Student: The target is bacterial rebeccamycin O-methyltransferase: MAVVLREPATPCPFFVDAPDENLAAWLDAGRIAPGLAIDLGCGHGRNALHLAGKGFRVRAVDFSESAIAWARERVAASGRPVEVIQASVFEFPFEEGAADLVYDGGCFHHLAPHRRHQYMARVASMLRPGGCFGLVCFSPSGGGGFSDAEVYEKNSLGGGLGYDERRLRELWSPWLEIEAIAPMREMPASGPLFGRDFLMTMLARKK

The starting minibinder has 73 residues: MSKVAKALFKLRDEVKDDAPEEAKSLLKILIEHYENEDDLEGLEKVEKSVSDEELGEEIKKLMKKAKKKVKKS

Folding the sequences together gives this model.
């Protein structure tokens, strides 16, 4: 089976226990109403745990058995309200229109191009009117540099696809109103927040 | 036909019955590929590979735009 037909891998490219700097900043600025959050491709739970600590109820979804096992241990130790779900982001059940936040900290850039439409439609259907979608993905310099067509020629995502602002607006504007796109800030490795400047961030809202 | 186009047509044919939205997305990628290559013959091959019903309004619009752009170049 071609690699591009497989379920997306959702590895955290960095084994860090810190939430994303953009997520923390958006929450601190009051840009995201608390309530239900869905963390797509949650890995071992760094962003899900942060959201729960900020008053969200969290559904954390990942396909990886090992990531999920680790996330469950961390959630249990924390006592925070995180439901950990081992499932494909394309298949897990959700209540349409219920989420105040859908967050993607590195899942989208592991999707094959032909899978993006279904993913974006599902994200939009998860969100309540006025709910937010937060995204972190590779910039063009952070990914493997493949075009959409080259993915199929090479049978590889090259470690993940890169997206610039123009491409993110083209892909996401049919579904959501984009409020901000910016490079992620580079954050110290020893600090309380994760950030690398070869990543892009996007905040969008369902009307 | 290029290696990239062969891979895209093969995958589209493999998924079209079970995953028609993915097949549609692969057609869009093929159209963009040939548009970027200024390859009118390739665009016409994509058009011939599908019925009018399979094309749908969105793909027909994309095909028309791509052919117009390639003919100008």
């Amino acid at each position: 089976m071609a690699v591009v037909l497989r379920e997306p891998a959702t590895p955290c490219p960095f084994f860090v226990d810190a939430p994303d700097e953009n997520l923390a900043a958006w929450l601190d600025a009051g840009r995201i109403a608390p309530g239900l959050a869905i963390d797509l491709g949650c890995g071992h739970g760094r962003n899900a745990l942060h959201l729960a600590g900020k008053g969200f109820r969290v559904r954390a979804v990942d396909f990886s058995e090992s990531a999920i096992a680790w996330a469950r241990e961390r959630v249990a130790a924390s006592g925070r309200p995180v439901e950990v779900i081992q499932a494909s982001v394309f298949e897990f059940p959700f209540e349409e229109g219920a989420a105040d936040l859908v967050y993607d900290g590195g899942c989208f850039h592991h999707l094959a191009p032909h899978r993006r439409h279904q993913y974006m439609a599902r994200v939009a259907s998860m969100l309540r009117p006025g709910g937010c979608f937060g995204l972190v993905c590779f910039s063009p310099s952070g990914g493997g540099g493949f075009s959409d067509a080259e993915v199929y020629e090479k049978n590889s995502l090259g470690g993940g696809l890169g997206y610039d602002e123009r491409r993110l607006r083209e892909l996401w504007s049919p579904w959501l109103e984009i409020e901000a796109i910016a490079p992620m800030r580079e954050m110290p490795a020893s600090g309380p927040l994760f950030g690398r400047d070869f990543l892009m961030t996007m905040l969008a809202r369902k009307k | 036909m290029s290696k990239v186009a062969k891979a895209l047509f093969k995958l589209r044919d493999e998924v079209k019955d079970d995953a028609p939205e993915e097949a549609k997305s692969l057609l869009k990628i093929l159209i963009e590929h040939y548009e970027n290559e200024d390859d009118l013959e390739g665009l016409e091959k994509v058009e011939k590979s599908v019925s009018d019903e399979e094309l749908g309004e969105e793909i027909k619009k994309l095909m028309k735009k791509a052919k117009k752009k390639v003919k100008k170049s």

Where do they meet?

Tutor: Every structure and outcome here is computed, not measured. On the binder's first helix, Lys3, Val4, Ala7, Leu8 and Leu11 cover target Ala149, Tyr152 and Glu153. On its second, Glu22, Ser25 and Leu26 meet target His114, with Glu22 also pairing with target Arg115. Binder Ile29 spans target Pro113, Asp148, Ala149 and Tyr152, while binder His33 touches target Ala149.

Student: Is E22D predicted to be better, worse or a tie?

Tutor: Better, so it becomes the reference, our best design so far. Binder Asp22 keeps the contact with target His114 and the salt bridge to Arg115. Being one carbon shorter, it may hold that pairing with less flexibility to lose. Binder Ile29 also gains target His114, while Leu8 leaves target Ala149.

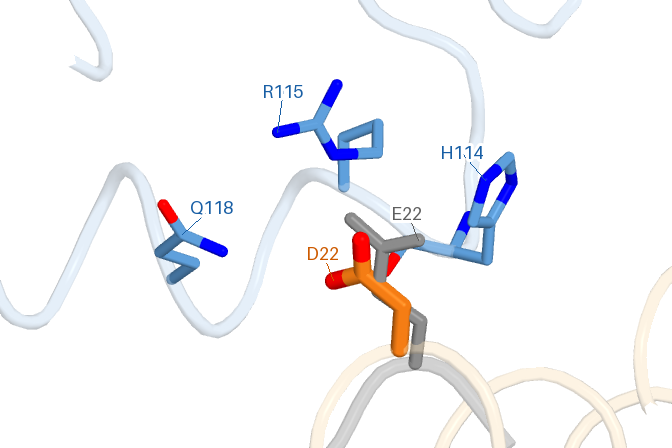
E22D, with the old side chain gray, the new one orange, and target His114, Arg115 and Gln118 blue. These views use one predicted model apiece and draw its polar contacts as dashes; the discussion ignores those that don't recur across predictions.

Student: Does V4L/L8F/L26R/I29V retain less predicted affinity than the reference?

Tutor: Yes, far less, and the candidate cannot be placed reliably on the target. Binder Arg26 brings charge where leucine lay against target His114 and Tyr152, Val29 shortens a central side chain, and positions 4 and 8 grow. Any of these could disrupt the fit.

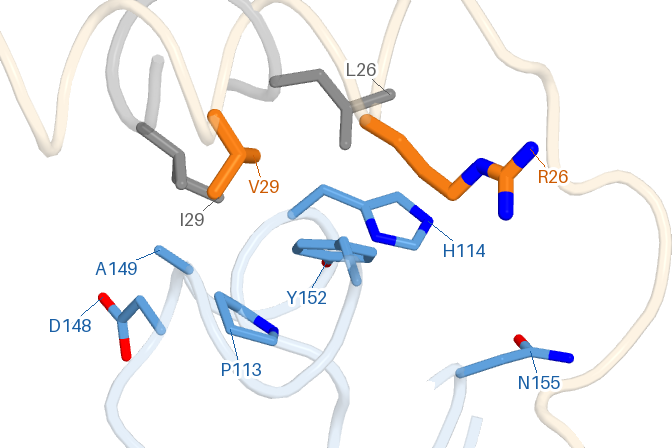
I29V and L26R with target Pro113, His114, Asp148, Ala149 and Tyr152.

Student: True or false: A7V and the reference are predicted to bind about equally.

Tutor: True, so Ala7 stays. Either side chain rests on target Tyr152, and valine's extra carbons apparently add little. Binder Glu21 gains a hydrogen bond to target His117, while Lys3 loses target Glu153.

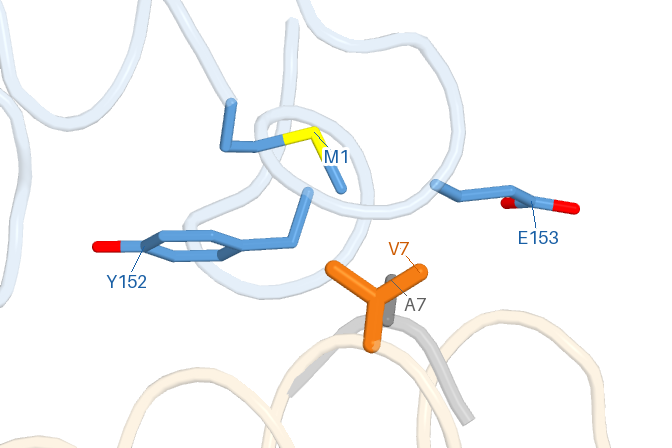
A7V with target Met1, Tyr152 and Glu153.

Student: With D22Q, should we expect the binder to improve?

Tutor: No, expect a decline. Binder Gln22 still touches target His114 and makes a hydrogen bond to Gln118, but the salt bridge to Arg115 is gone. A neutral amide seems a poor substitute for an acid beside that positive charge.

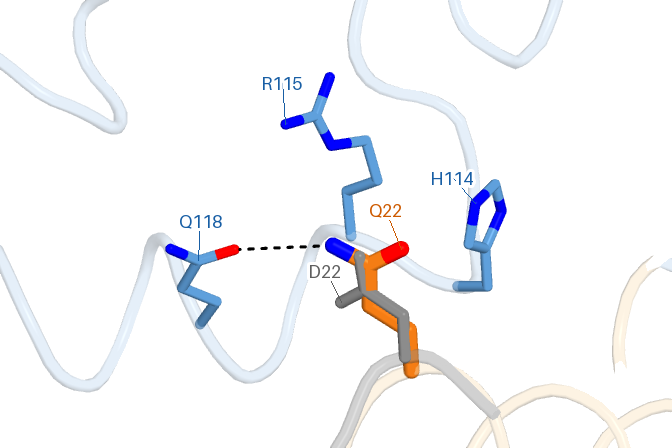
D22Q with target His114, Arg115 and Gln118.

Student: Does A7S reduce the predicted affinity?

Tutor: Yes, it does. Binder Ser7 stays against target Tyr152 and even hydrogen-bonds to its backbone. Since alanine and valine both fare better, that bond may not repay the cost of pulling a hydroxyl out of water.

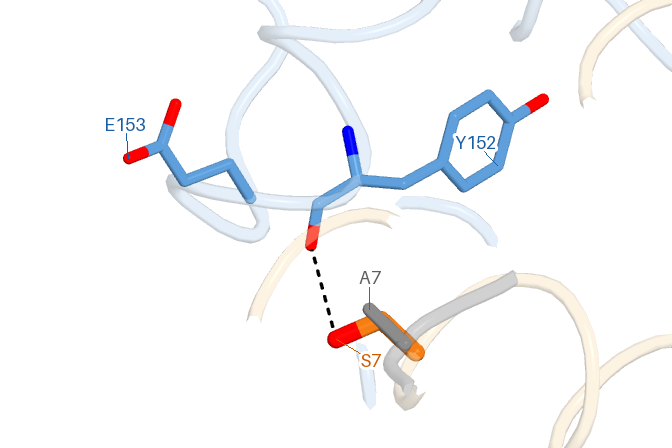
A7S with target Tyr152 and Glu153.

Student: Tell me if V4A compromises binding.

Tutor: It doesn't; predicted binding strengthens, and this candidate becomes the reference. Binder Ala4 touches target Ala149 and Glu153 as valine did, and binder Leu8 regains Ala149. Perhaps the smaller side chain lets the first helix settle more snugly.

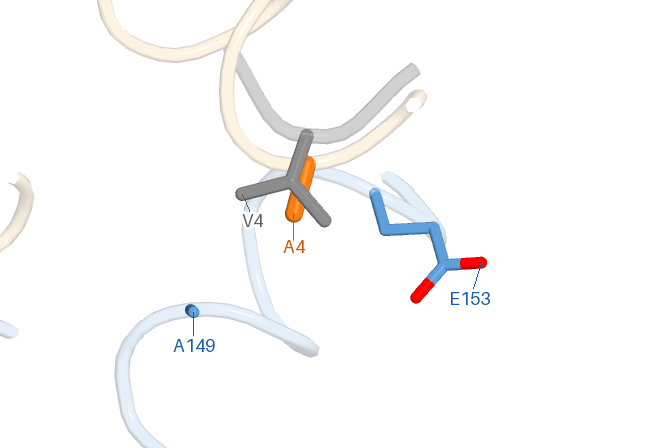
V4A with target Ala149 and Glu153.

Student: Better, worse or tie for A7S/L11K/E21Y/E32I?

Tutor: Far worse in the prediction, with no dependable bound arrangement. Binder Ser7 was already unfavorable alone, and Lys11 puts charge where leucine met target His114 and Tyr152. Tyr21 replaces a glutamate that grazed target His117. Ile32 removes an acid near target Asp148, but any relief from repulsion fails to rescue the combination.

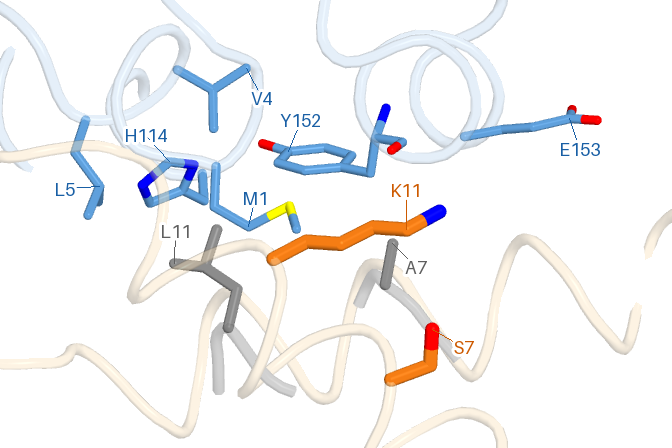
L11K and A7S, laid onto the reference's pose, with target Leu5, His114, Tyr152 and Glu153.

Student: Does the L55M candidate retain less affinity than the reference?

Tutor: No, its computed affinity is about the same, so the change is not kept. Binder position 55 lies in a loop, where neither side chain makes lasting contact with the target.

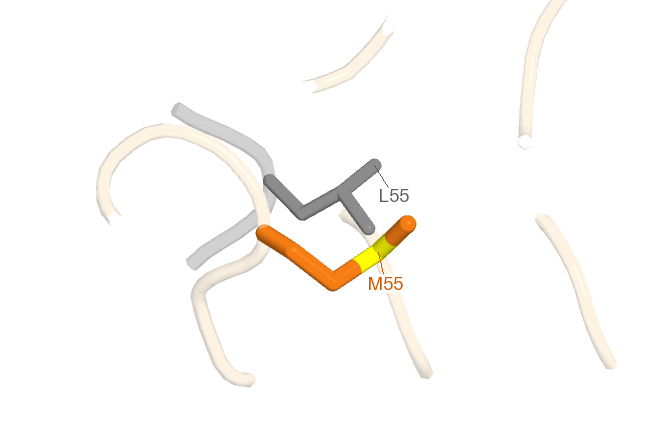
L55M, with no target residue near enough to draw.

Student: I claim A4H/L26H/I29Y/E32R binds about as well as the reference. True or false?

Tutor: False; it is predicted to bind far worse, and its position on the target is uncertain. Binder His4 adds bulk where trimming helped, His26 makes a hydrophobic contact more polar, and Tyr29 may crowd target Pro113, His114, Asp148 and Tyr152. Binder Arg32 could in principle attract Asp148, but its own effect cannot be separated.

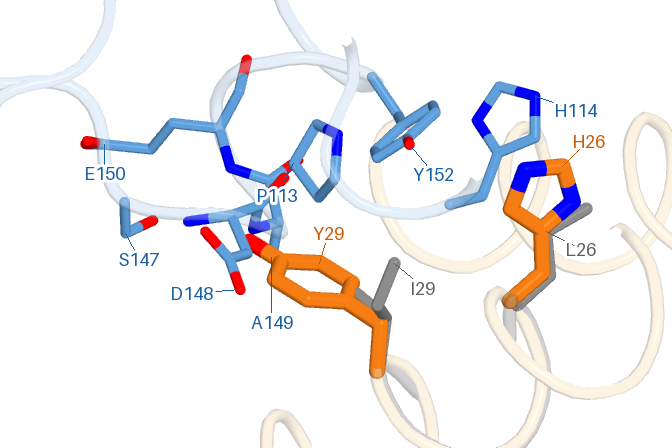
I29Y and L26H, laid onto the reference's pose, with target Pro113, His114, Asp148 and Tyr152.

Student: If we introduce L8I, should we expect improvement?

Tutor: No, expect no meaningful difference, and Leu8 stays. Binder Ile8 touches the same target residues, Ala149 and Tyr152. This spot seems to accept either branching pattern in a hydrophobic side chain of that size.

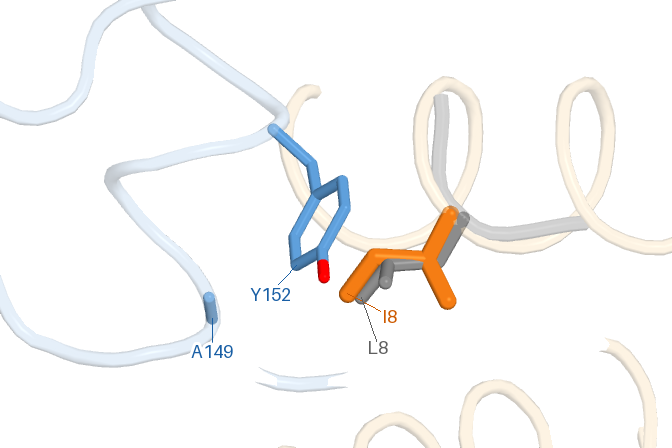
L8I with target Ala149 and Tyr152.

Student: Does L8S reduce affinity?

Tutor: Yes, predicted affinity falls sharply, and no convincing complex emerges. Small, polar serine presumably cannot cover target Ala149 and Tyr152 as leucine and isoleucine do. As a lone change, this is good evidence that binder position 8 needs hydrophobic bulk.

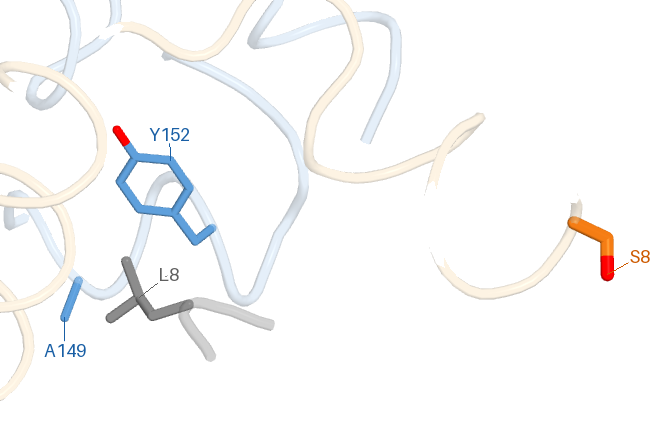
L8S, laid onto the reference's pose, with target Ala149 and Tyr152.

Student: Tell me whether V15I/A19N/D38G/L55M compromises binding.

Tutor: No, modelled binding improves, and all four changes enter the reference. In a binder loop, Asn19 hydrogen-bonds to target Gln118, where alanine had no stable contact. Binder Glu21 now rests against Gln118 too, and Asp22 hydrogen-bonds to it. Binder Ile15 just brushes target His114, while Gly38 and Met55 stay off the interface. The polar contacts around Gln118 plausibly explain the gain, but only L55M has been tried alone, and it tied.

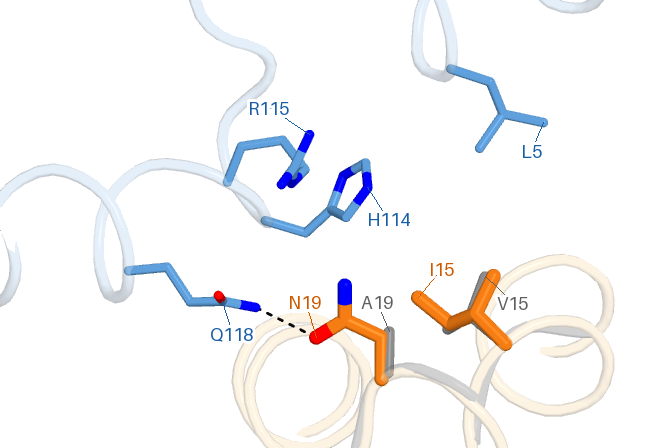
A19N and V15I with target Leu5, His114, Arg115 and Gln118.

Student: How would you tag H33M: better, worse or tie?

Tutor: Worse, by a large predicted margin. Binder Met33 touches target Ala149 as histidine did, yet binder Asn19 and Glu21 both lose target Gln118. The histidine ring might help seat the second helix, though the contacts don't fully explain so large a drop.

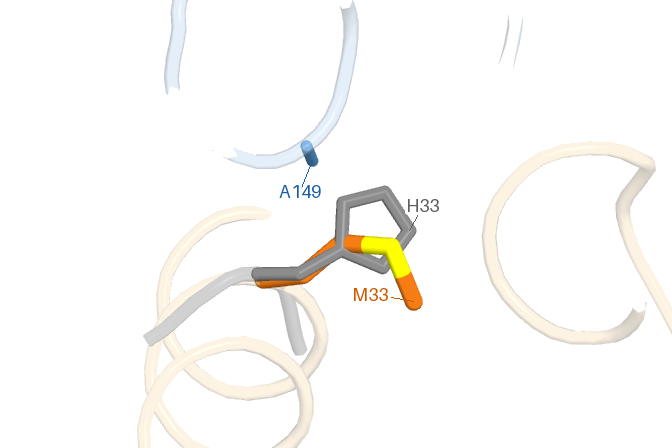
H33M with target Ala149.

Student: On the present reference, does L8I retain less affinity?

Tutor: No, predicted affinity is again about level, and Leu8 remains. Both side chains cover target Ala149 and Tyr152. Binder Glu32 comes near another acid, target Glu170, without an evident net penalty.

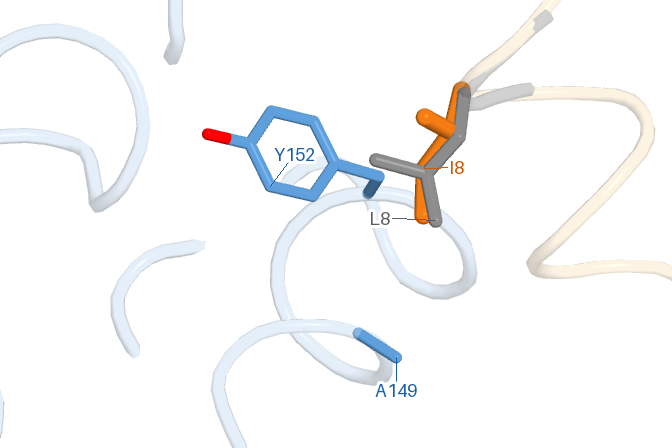
L8I with target Ala149 and Tyr152.

Student: True or false: A4L/A7P/I15V/E21R and the reference bind about equally.

Tutor: False; expect far weaker binding, with no trustworthy placement. Binder Leu4 may crowd target Ala149, and Pro7, lacking a backbone hydrogen to donate, may distort the helix facing target Tyr152. Val15 shortens a side chain that skimmed target His114, and Arg21 reverses the charge beside target Gln118. The blame cannot be divided among them.

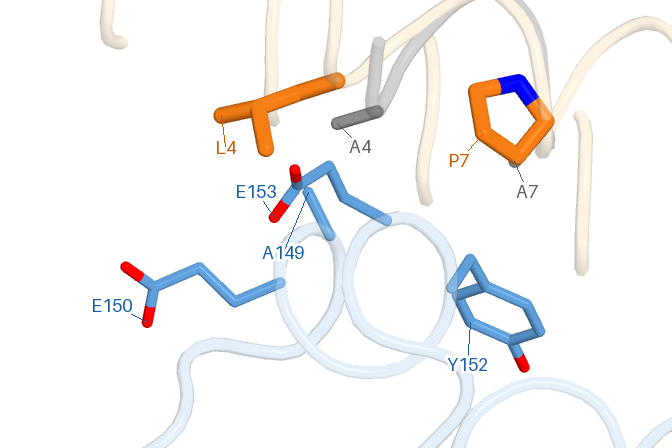
A4L and A7P with target Ala149, Glu150, Tyr152 and Glu153.

Student: Should we expect R12F to improve the binder?

Tutor: No, expect much the same, so Arg12 stays. Neither side chain at this first-helix position steadily engages the target. Binder Asn19 loses its hydrogen bond to target Gln118, suggesting that this bond alone is not decisive.

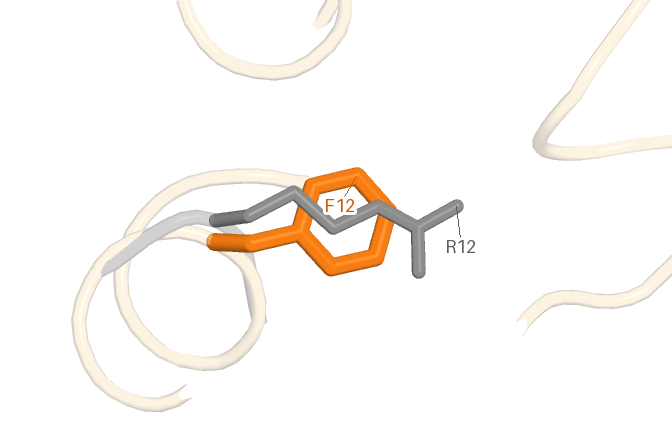
R12F, with no target residue near enough to draw.

Student: Which design is best overall?

Tutor: The one carrying V4A/V15I/A19N/E22D/D38G/L55M. It has a confidently modelled interface and is predicted to bind far better than the start.

Its sequence is: MSKAAKALFKLRDEIKDDNPEDAKSLLKILIEHYENEGDLEGLEKVEKSVSDEEMGEEIKKLMKKAKKKVKKS

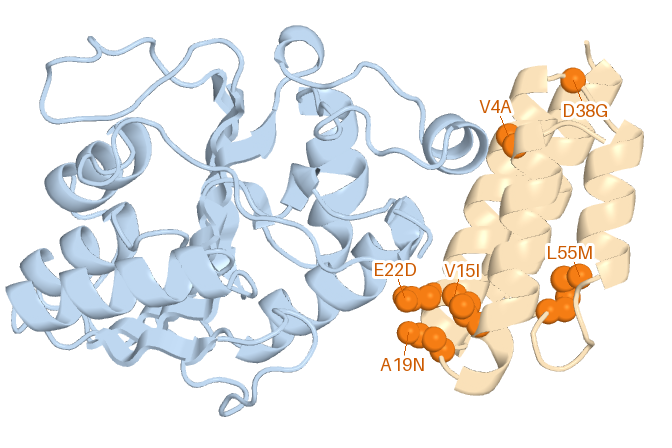
The final complex, with the target pale blue, the binder pale orange and side chains that differ from the start as orange spheres.

Student: So what does this target want from a binder?

Tutor: The predictions favor a close-fitting hydrophobic face over target Ala149 and Tyr152. On the binder, that means small alanine at 4, alanine or valine at 7, and leucine or isoleucine at 8. Binder Leu11, Leu26 and Ile29 complete that face, though they were changed only in groups. Beside target Ala149, binder His33 is strongly preferred to methionine.

At the polar edge, they favor an acid at binder position 22 for target Arg115, with aspartate ahead of glutamate, and possibly polar partners for target Gln118. They argue against serine at 7 or 8, against neutralizing 22, and against combinations that bring charge, large side chains or proline into the hydrophobic face.